User: A single tryptophan stands out among the arginines, lysines and glutamines of a mostly helical site on GemA, a protein from Methylococcaceae. I want to compare variants of a 65-residue minibinder against this target.

Target: MQQSSKFDRKKHLQLLAIGKQQLGWDDEFYRGIWLPLRGARPDADRRYSAATLDDGQLRAALEEMRRQGFKPAAKSAGSRKLADDAQSKKIRALWLQLHKTGKVRDPSEAALARWIAGQFKTSSGIEALQWISREQASRIIEQLKKWLDR

Starting binder: DEEEERQAFLDLLAYSLIEIARENGITDPGDMAARRSLVRSYFEDSFGTEDDVDAIVAAIRRALA

Backbone model:
């Protein structure tokens, strides 16, 4: 008994919550100005709430946040951190092994990101690991394994 | 499948919330009370139930383990 094809309201609502924080919006702006402009209504506590938006309004609101600069996993402050999932952990482990065996001179995450960017010919290497697809990550893992075996 | 996709999204939220928590001075991996309060504060409009809060907190706990 599986739900499929339905618009995922919860996911959109959760992304809006992260988006307002990433854009630096305070509650007065978000609830007092932005949400009403998106068509939100006050909830039972008389606060404007994203939960009152219908599916079309939610989709449009998220698109508007993206136009304002919202990038769900992009962090602009300080040094970048690799995504903490099984493939990301494997890639980092292989990179450190290559360093330990003398095949990689610079073990930093910035050097790893630059190397990954070179593999996919992207213009931005710093965010590459956070945003690579599962298929791309699998390719990187295999390339690092082959390098380690040389 | 849809369960793997749901878990992947929960992990994305957990990663974002760990970064948000660090920016707010919550760095102790064991301070789950503060992290739960943060989840409620940031996502109060986004959930229908405490089950949603529980799912995100569980994902944070997994990410910090």
């Amino acid at each position: 008994m599986q739900q499929s094809s339905k618009f995922d309201r919860k996911k959109h609502l959760q992304l809006l919550a992260i988006g307002k924080q990433q854009l630096g919006w305070d509650d007065e702006f978000y609830r007092g100005i932005w949400l009403p402009l998106r068509g939100a209504r006050p909830d039972a506590d008389r606060r404007y709430s994203a939960a009152t938006l219908d599916d079309g309004q939610l989709r449009a609101a998220l698109e508007e946040m993206r136009r304002q600069g919202f990038k769900p996993a992009a962090k602009s402050a300080g040094s970048r951190k690799l995504a903490d999932d099984a493939q990301s952990k494997k890639i980092r482990a292989l990179w450190l092994q290559l360093h330990k065996t003398g095949k990689v001179r610079d073990p930093s995450e910035a050097a790893l990101a630059r190397w990954i960017a070179g593999q996919f010919k992207t213009s931005s290497g710093i965010e590459a690991l956070q945003w690579i697809s599962r298929e791309q990550a699998s390719r990187i893992i295999e390339q690092l394994k082959k390098w380690l075996d040389r | 499948d849809e369960e793997e996709e749901r878990q992947a999204f929960l992990d994305l939220l957990a990663y974002s919330l760990i970064e948000i928590a660090r920016e707010n001075g919550i760095t102790d991996p064991g301070d789950m009370a503060a992290r739960r309060s943060l989840v409620r504060s940031y996502f109060e409009d986004s959930f229908g139930t405490e089950d949603d809060v529980d799912a995100i907190v569980a994902a944070i706990r997994r990410a910090l383990a």

Expert: Every structure and outcome here is a computed view of the interface, and none is a laboratory measurement. Each trial makes one or two swaps in the working design, meaning the best binder so far. That is initially the starting sequence, which the predictions cannot place reliably on GemA.

User: Suppose E2→L in helix 1 and S46→W in a loop are introduced into the binder, where neither old residue has a known partner. What happens to binding?

Expert: It is predicted to weaken. The variant has no reliable placement either, so contacts cannot explain why these two hydrophobic replacements fare worse.

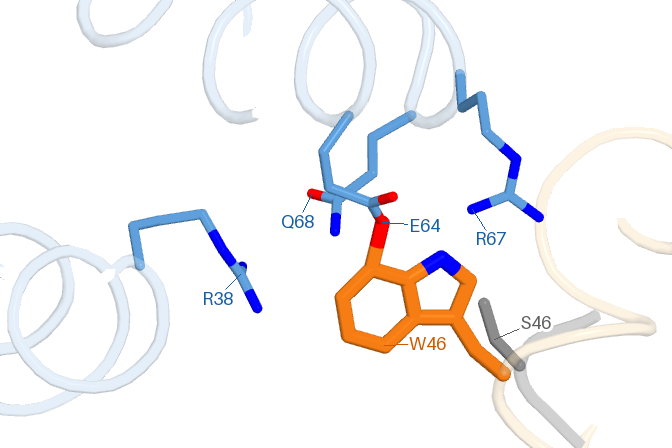
Binder swap S46→W with target R38, E64, R67 and Q68; close-ups show the old side chain in gray, the new in orange and target residues in blue. Each close-up shows one of several predicted models, with close polar atoms joined by dashes; the text goes by what most predictions agree on, which may be fewer bonds.

User: Binder I20, in helix 1, also lacks a defined contact. Is binding diminished in the variant with I20→H and S46→Q?

Expert: Yes, the predictions have it diminished. One swap puts a polar ring in place of a hydrocarbon and the other lengthens a loop side chain, but with the pose still uncertain, neither can be blamed alone.

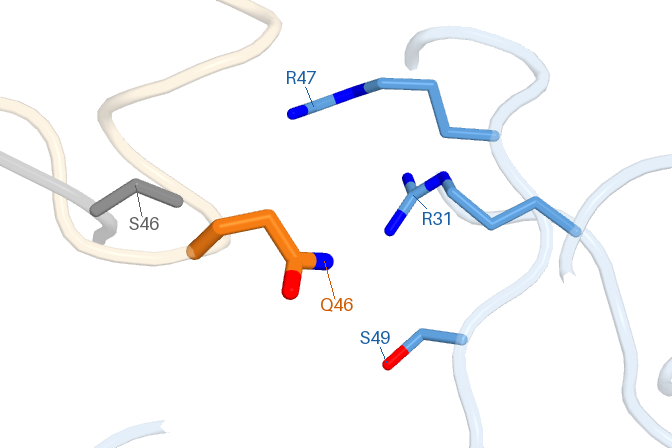
Binder swap S46→Q with target R31, R47 and S49.

User: Is pairing S16→L in helix 1 with G30→A in a loop harmful or helpful to the complex? Neither position has an assigned contact.

Expert: Harmful, as modelled, and no dependable pose emerges. Serine's hydroxyl and glycine's flexibility are both lost, though which matters is unclear.

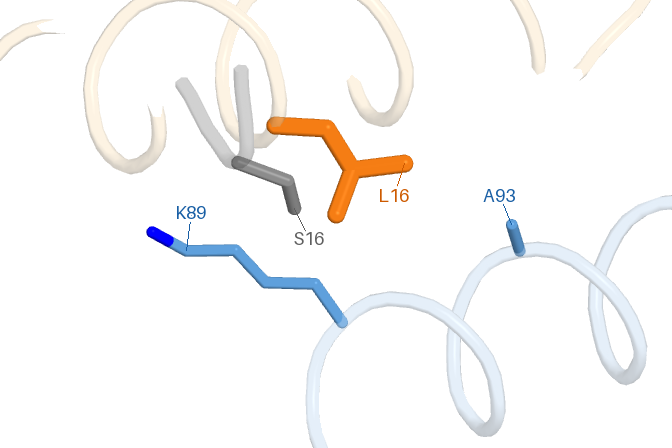
Binder swap S16→L with target K89 and A93.

User: Binder F43 ends helix 2 and E44 begins the following loop, their partners unresolved. Should I expect F43→L with E44→M to boost binding?

Expert: No, expect a decline. The pair removes an aromatic ring and a negative charge, and the binder remains too poorly placed to show a cause.

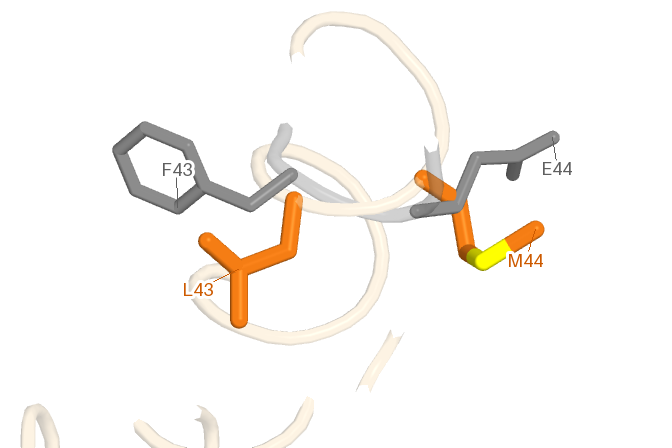
Binder swaps F43→L and E44→M, with no target residue near enough to draw.

User: Like F43, binder D52 in helix 3 has no established contact. True or false: relative to the working design, F43→Y with D52→Y favors binding.

Expert: False; it is predicted to disfavor binding. Neither tyrosine finds a reliable position on the target, so the added hydroxyl at 43 and the replaced acid at 52 are both possible causes.

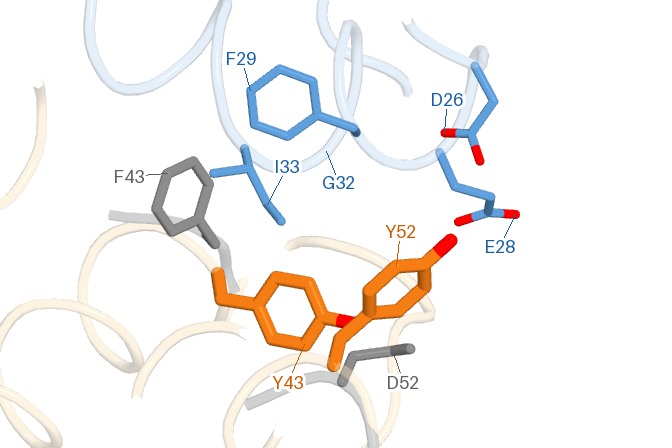
Binder swaps F43→Y and D52→Y with target D26, E28, F29, G32 and I33.

User: Suppose I20→S is introduced alone, replacing that unplaced isoleucine in helix 1. What happens to binding?

Expert: Little change is predicted, and the working design stays. The new serine rests against target Q21. Since a much smaller side chain does about as well, isoleucine may be contributing little here.

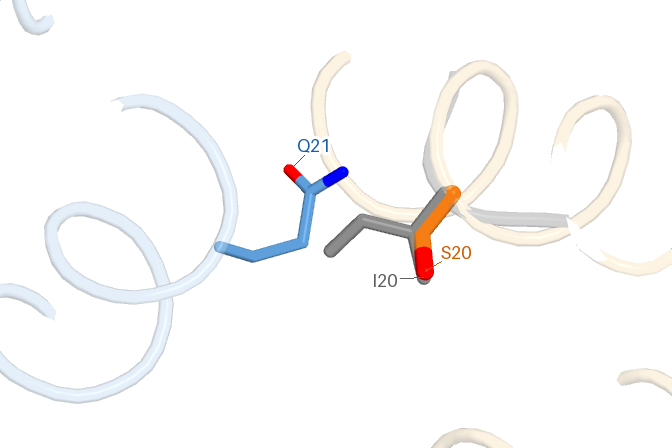
Binder swap I20→S with target Q21.

User: Is binding diminished in the D52→R variant, which reverses the charge of a helix 3 residue with no known partner?

Expert: Yes, computed binding is diminished. There is no trustworthy pose to inspect, but GemA is rich in basic residues and may prefer an acid here. That inference also fits the decline of the pair containing D52→Y.

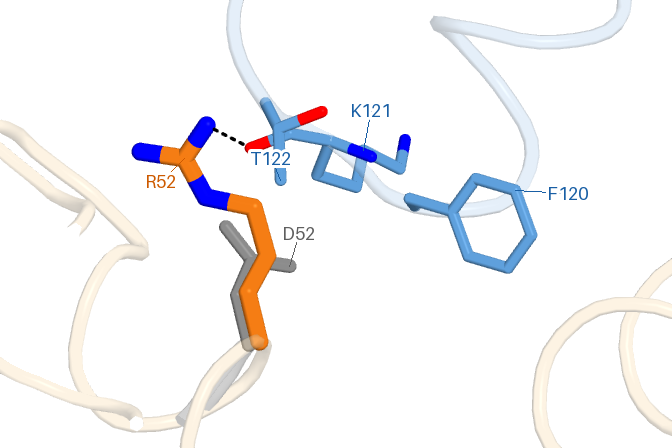
Binder swap D52→R with target F120, K121 and T122.

User: Back to binder E2 and S46, still without defined contacts. Is E2→S with S46→F harmful or helpful?

Expert: Harmful, by prediction, with the placement still unresolved. Tryptophan, glutamine and phenylalanine at 46 have now all appeared in poorer variants. That suggests a preference for a small residue, although each comes with a second swap.

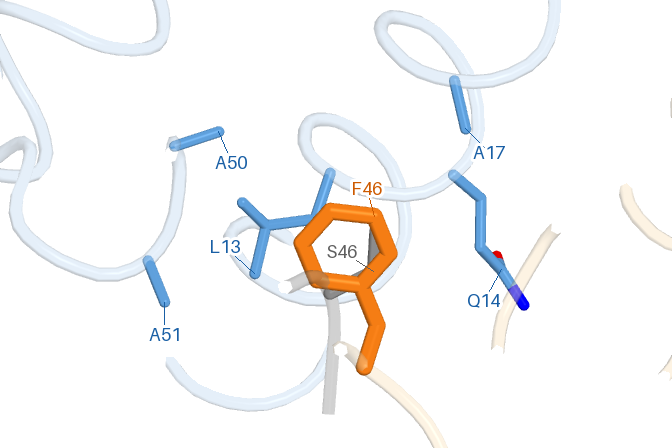
Binder swap S46→F with target L13, Q14, A17, A50 and A51.

User: Should I expect F9→M with Y15→W to boost binding? Both replace helix 1 aromatics whose partners are undetermined.

Expert: No, a decline is expected. One ring becomes a flexible chain and the other grows, but no settled interface appears to explain the result.

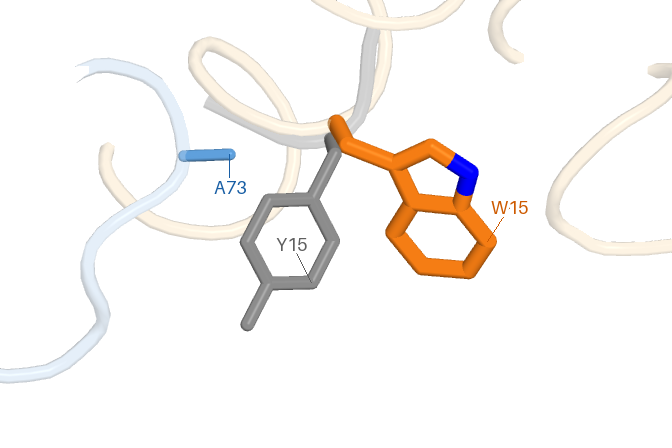
Binder swap Y15→W with target A73.

User: True or false: E2→D, shortening an acid with no assigned contact at the start of helix 1, favors binding.

Expert: False; predicted binding is essentially unaffected, and the pose stays uncertain. Keeping the charge so near the chain's end probably alters little.

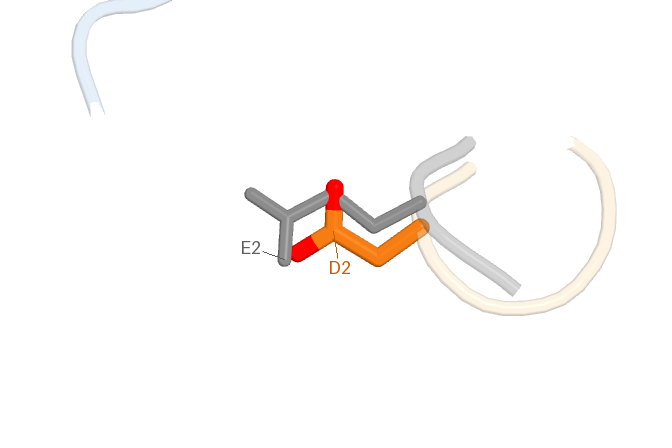
Binder swap E2→D, with no target residue within drawing range.

User: Suppose Y15→E in helix 1 and A63→K in helix 3 are introduced, again at positions with no known partners. What happens to binding?

Expert: Hardly any change is predicted, so the starting sequence remains the working design. Binder E15 only grazes target K75, and K63 holds no lasting contact, suggesting that both are peripheral.

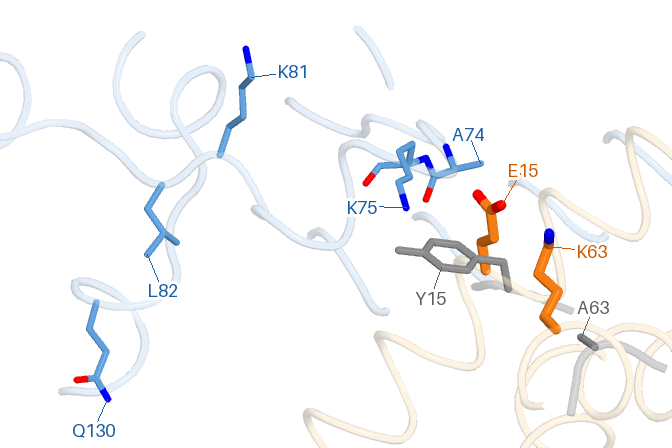
Binder swaps Y15→E and A63→K with target A74, K75, K81, L82 and Q130.

User: Binder D1 begins the chain and F47 lies in the loop after helix 2, neither with a defined contact. Is binding diminished with D1→S and F47→E?

Expert: No; it is predicted to be greatly enhanced, and both swaps enter the working design. The binder now takes a definite pose. Its E47 lies against target R9 and L13 and forms a salt bridge with R9, while S1 has no consistent partner.

Glutamate plausibly suits this spot because its methylenes can meet leucine while its carboxylate pairs with arginine. That makes F47→E the likelier contributor, though no variant separates the two.

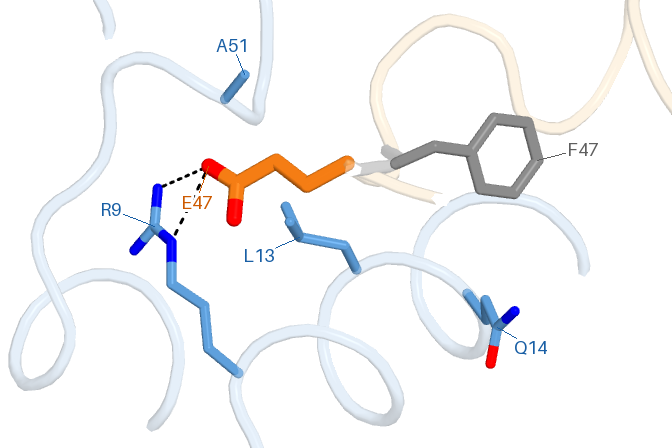
Binder swap F47→E with target R9, L13, Q14 and A51.

User: Binder S46 now sits against target L13 and Q14. Is S46→M harmful or helpful?

Expert: Harmful, in the predictions. Methionine touches both residues and target K10, but the pose shifts. Binder D45 gains a hydrogen bond to the backbone of target A50, while binder E47 loses its salt bridge and its packing against target R9 and L13. The longer side chain seems to displace a valuable neighbor, consistent with the earlier large replacements at 46.

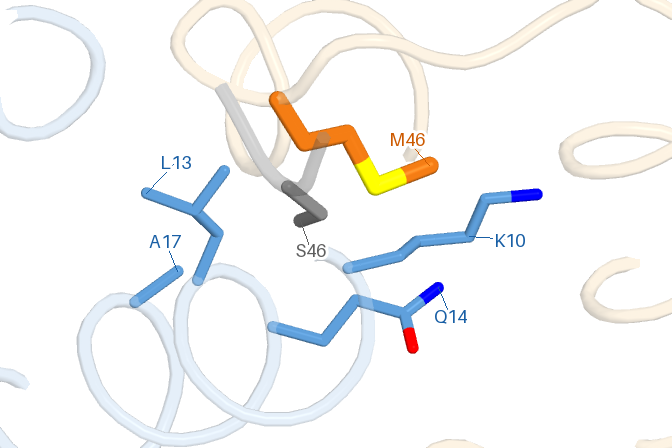
Binder swap S46→M with target K10, L13, Q14 and A17.

User: The binder's own L13, in helix 1, contacts target Q14 and I18. Its loop residue D45 makes a salt bridge with target R31 and a hydrogen bond to S49. Should I expect L13→E with D45→Y to boost binding?

Expert: No, expect a steep decline. The binder no longer has a reliable pose. Putting a charge beside target I18 and removing the acid that pairs with R31 could each be costly, and this trial cannot apportion the loss.

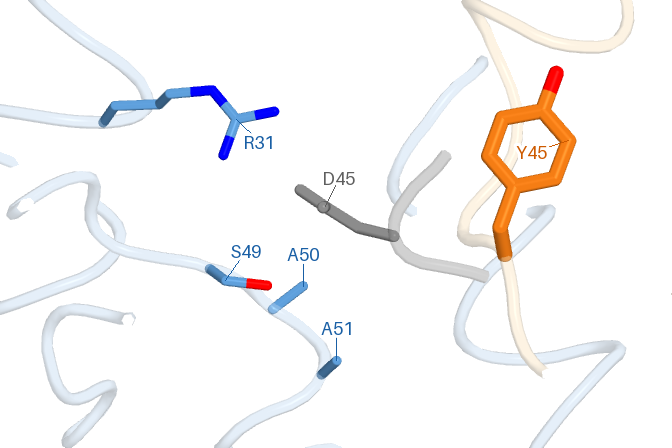
Binder swap D45→Y with target R31, S49, A50 and A51.

User: Binder Y15 has no stable contact, while F43 nestles against target Q14, A17 and I18. True or false: Y15→W with F43→N favors binding over the working design.

Expert: False; the pair is modelled to disfavor it. W15 finds no steady partner, N43 merely brushes target Q14, and binder E44 loses its salt bridge with target R31. Small, polar asparagine probably cannot cover the patch that phenylalanine does. Leucine and tyrosine at 43 also appear in poorer pairs, but so does W15, so the attribution is tentative.

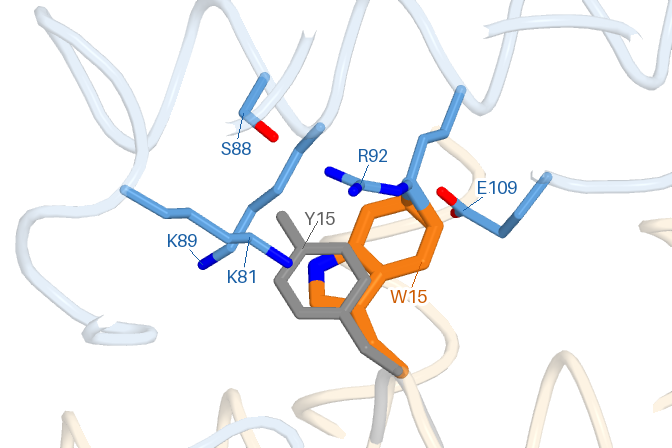
Binder swap Y15→W with target K81, S88, K89, R92 and E109.

User: Binder E23, in helix 1, hydrogen-bonds to target Q21. Suppose E23→R is introduced. What happens to binding?

Expert: Little change is expected, and the swap is not kept. Arginine leans on target Q130 instead, and binder L12 picks up target A73. These contacts may offset the lost hydrogen bond, or the position may simply matter little.

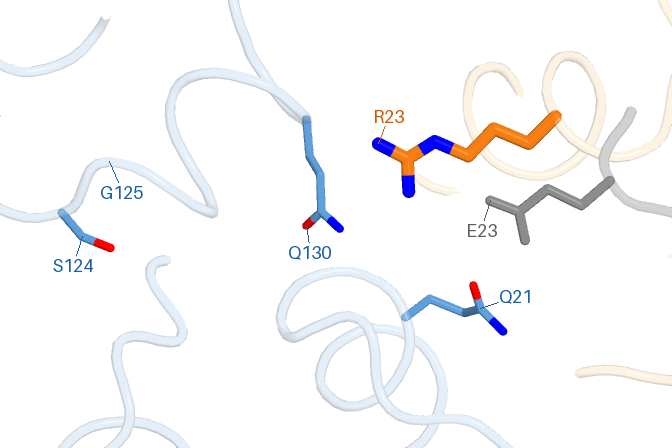
Binder swap E23→R with target Q21, S124, G125 and Q130.

User: Binder I20 rests on target Q21 in the working design. Is binding diminished in the I20→L variant?

Expert: No; predicted binding is strongly enhanced, and L20 joins the working design. Leucine reaches both Q21 and Q22 of the target. The pose shifts, so binder S16 hydrogen-bonds to target Q22 and binder L17 meets target I18. In exchange, binder L13 leaves target I18, and binder E23 and D45 lose their hydrogen bonds to target Q21 and S49, respectively.

Leucine is the same size as isoleucine but branches farther from the backbone, which may let helix 1 seat better. A need for that shape would fit serine's neutral result and the poorer pair containing histidine, although those belong to the starting background.

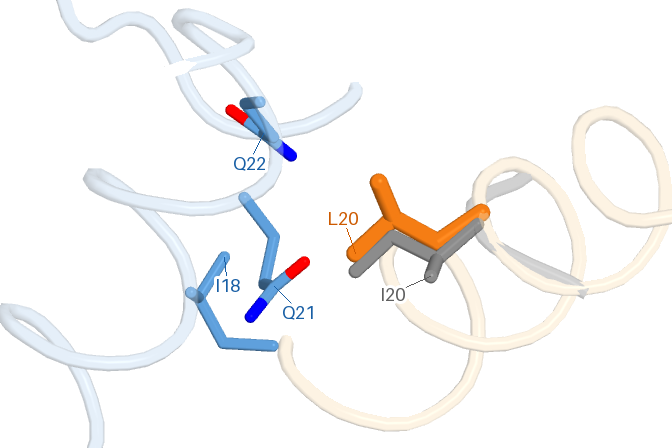
Binder swap I20→L with target I18, Q21 and Q22.

User: Binder E5, in helix 1, has no persistent contact, while S46 touches target L13 and hydrogen-bonds to its backbone. Is E5→Y with S46→Y harmful or helpful?

Expert: Very harmful, as computed, and the binder can no longer be placed with confidence. Tyrosine likely cannot fit where serine approaches the target backbone. That agrees with every other enlargement at 46, though E5→Y may contribute.

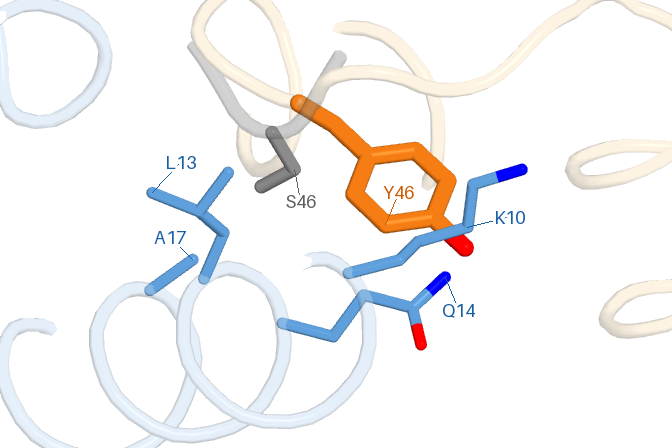
Binder swap S46→Y with target K10, L13, Q14 and A17.

User: Which design ranks best overall?

Expert: The one carrying D1→S, I20→L and F47→E. It ranks far above the start and has a confidently predicted interface.

Its sequence: SEEEERQAFLDLLAYSLIELARENGITDPGDMAARRSLVRSYFEDSEGTEDDVDAIVAAIRRALA

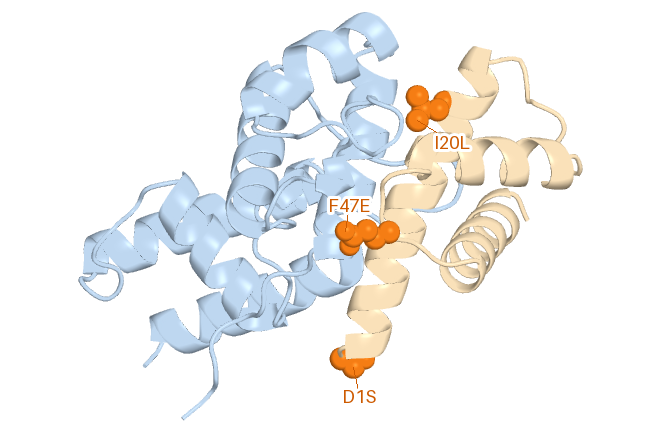
The whole final complex, with the target pale blue, the binder pale orange and the side chains from D1→S, I20→L and F47→E as orange spheres.

User: What does this target want from a binder?

Expert: The predictions favor a hydrophobic face laid along the target helix that carries Q14, I18 and Q21. From binder helix 1, F9 covers target K11, Q14 and L15, while binder L13 and L17 meet target Q14 and I18, respectively. From helix 2, F43 covers target Q14, A17 and I18, and Y42 meets target Q21. Off to the side, binder L12 touches target P72. The clearest single-swap gain comes from leucine at binder position 20, against target Q21 and Q22.

They also favor acids facing the target's basic residues: binder E44 with target R31 and R47, D45 with R31, E47 with R9, and D52 with K10. Small hydroxyl side chains supply hydrogen bonds, from binder S16 to target Q22 and from binder S46 to the backbone of target L13. Several of these preferences rest only on modelled contacts or paired swaps.

Binder positions 23 and 63 appear more tolerant. The predictions argue against enlarging S46 or reversing the charge of D52 and, less certainly, against putting polar residues at binder L13 and F43 or giving up the loop's acids.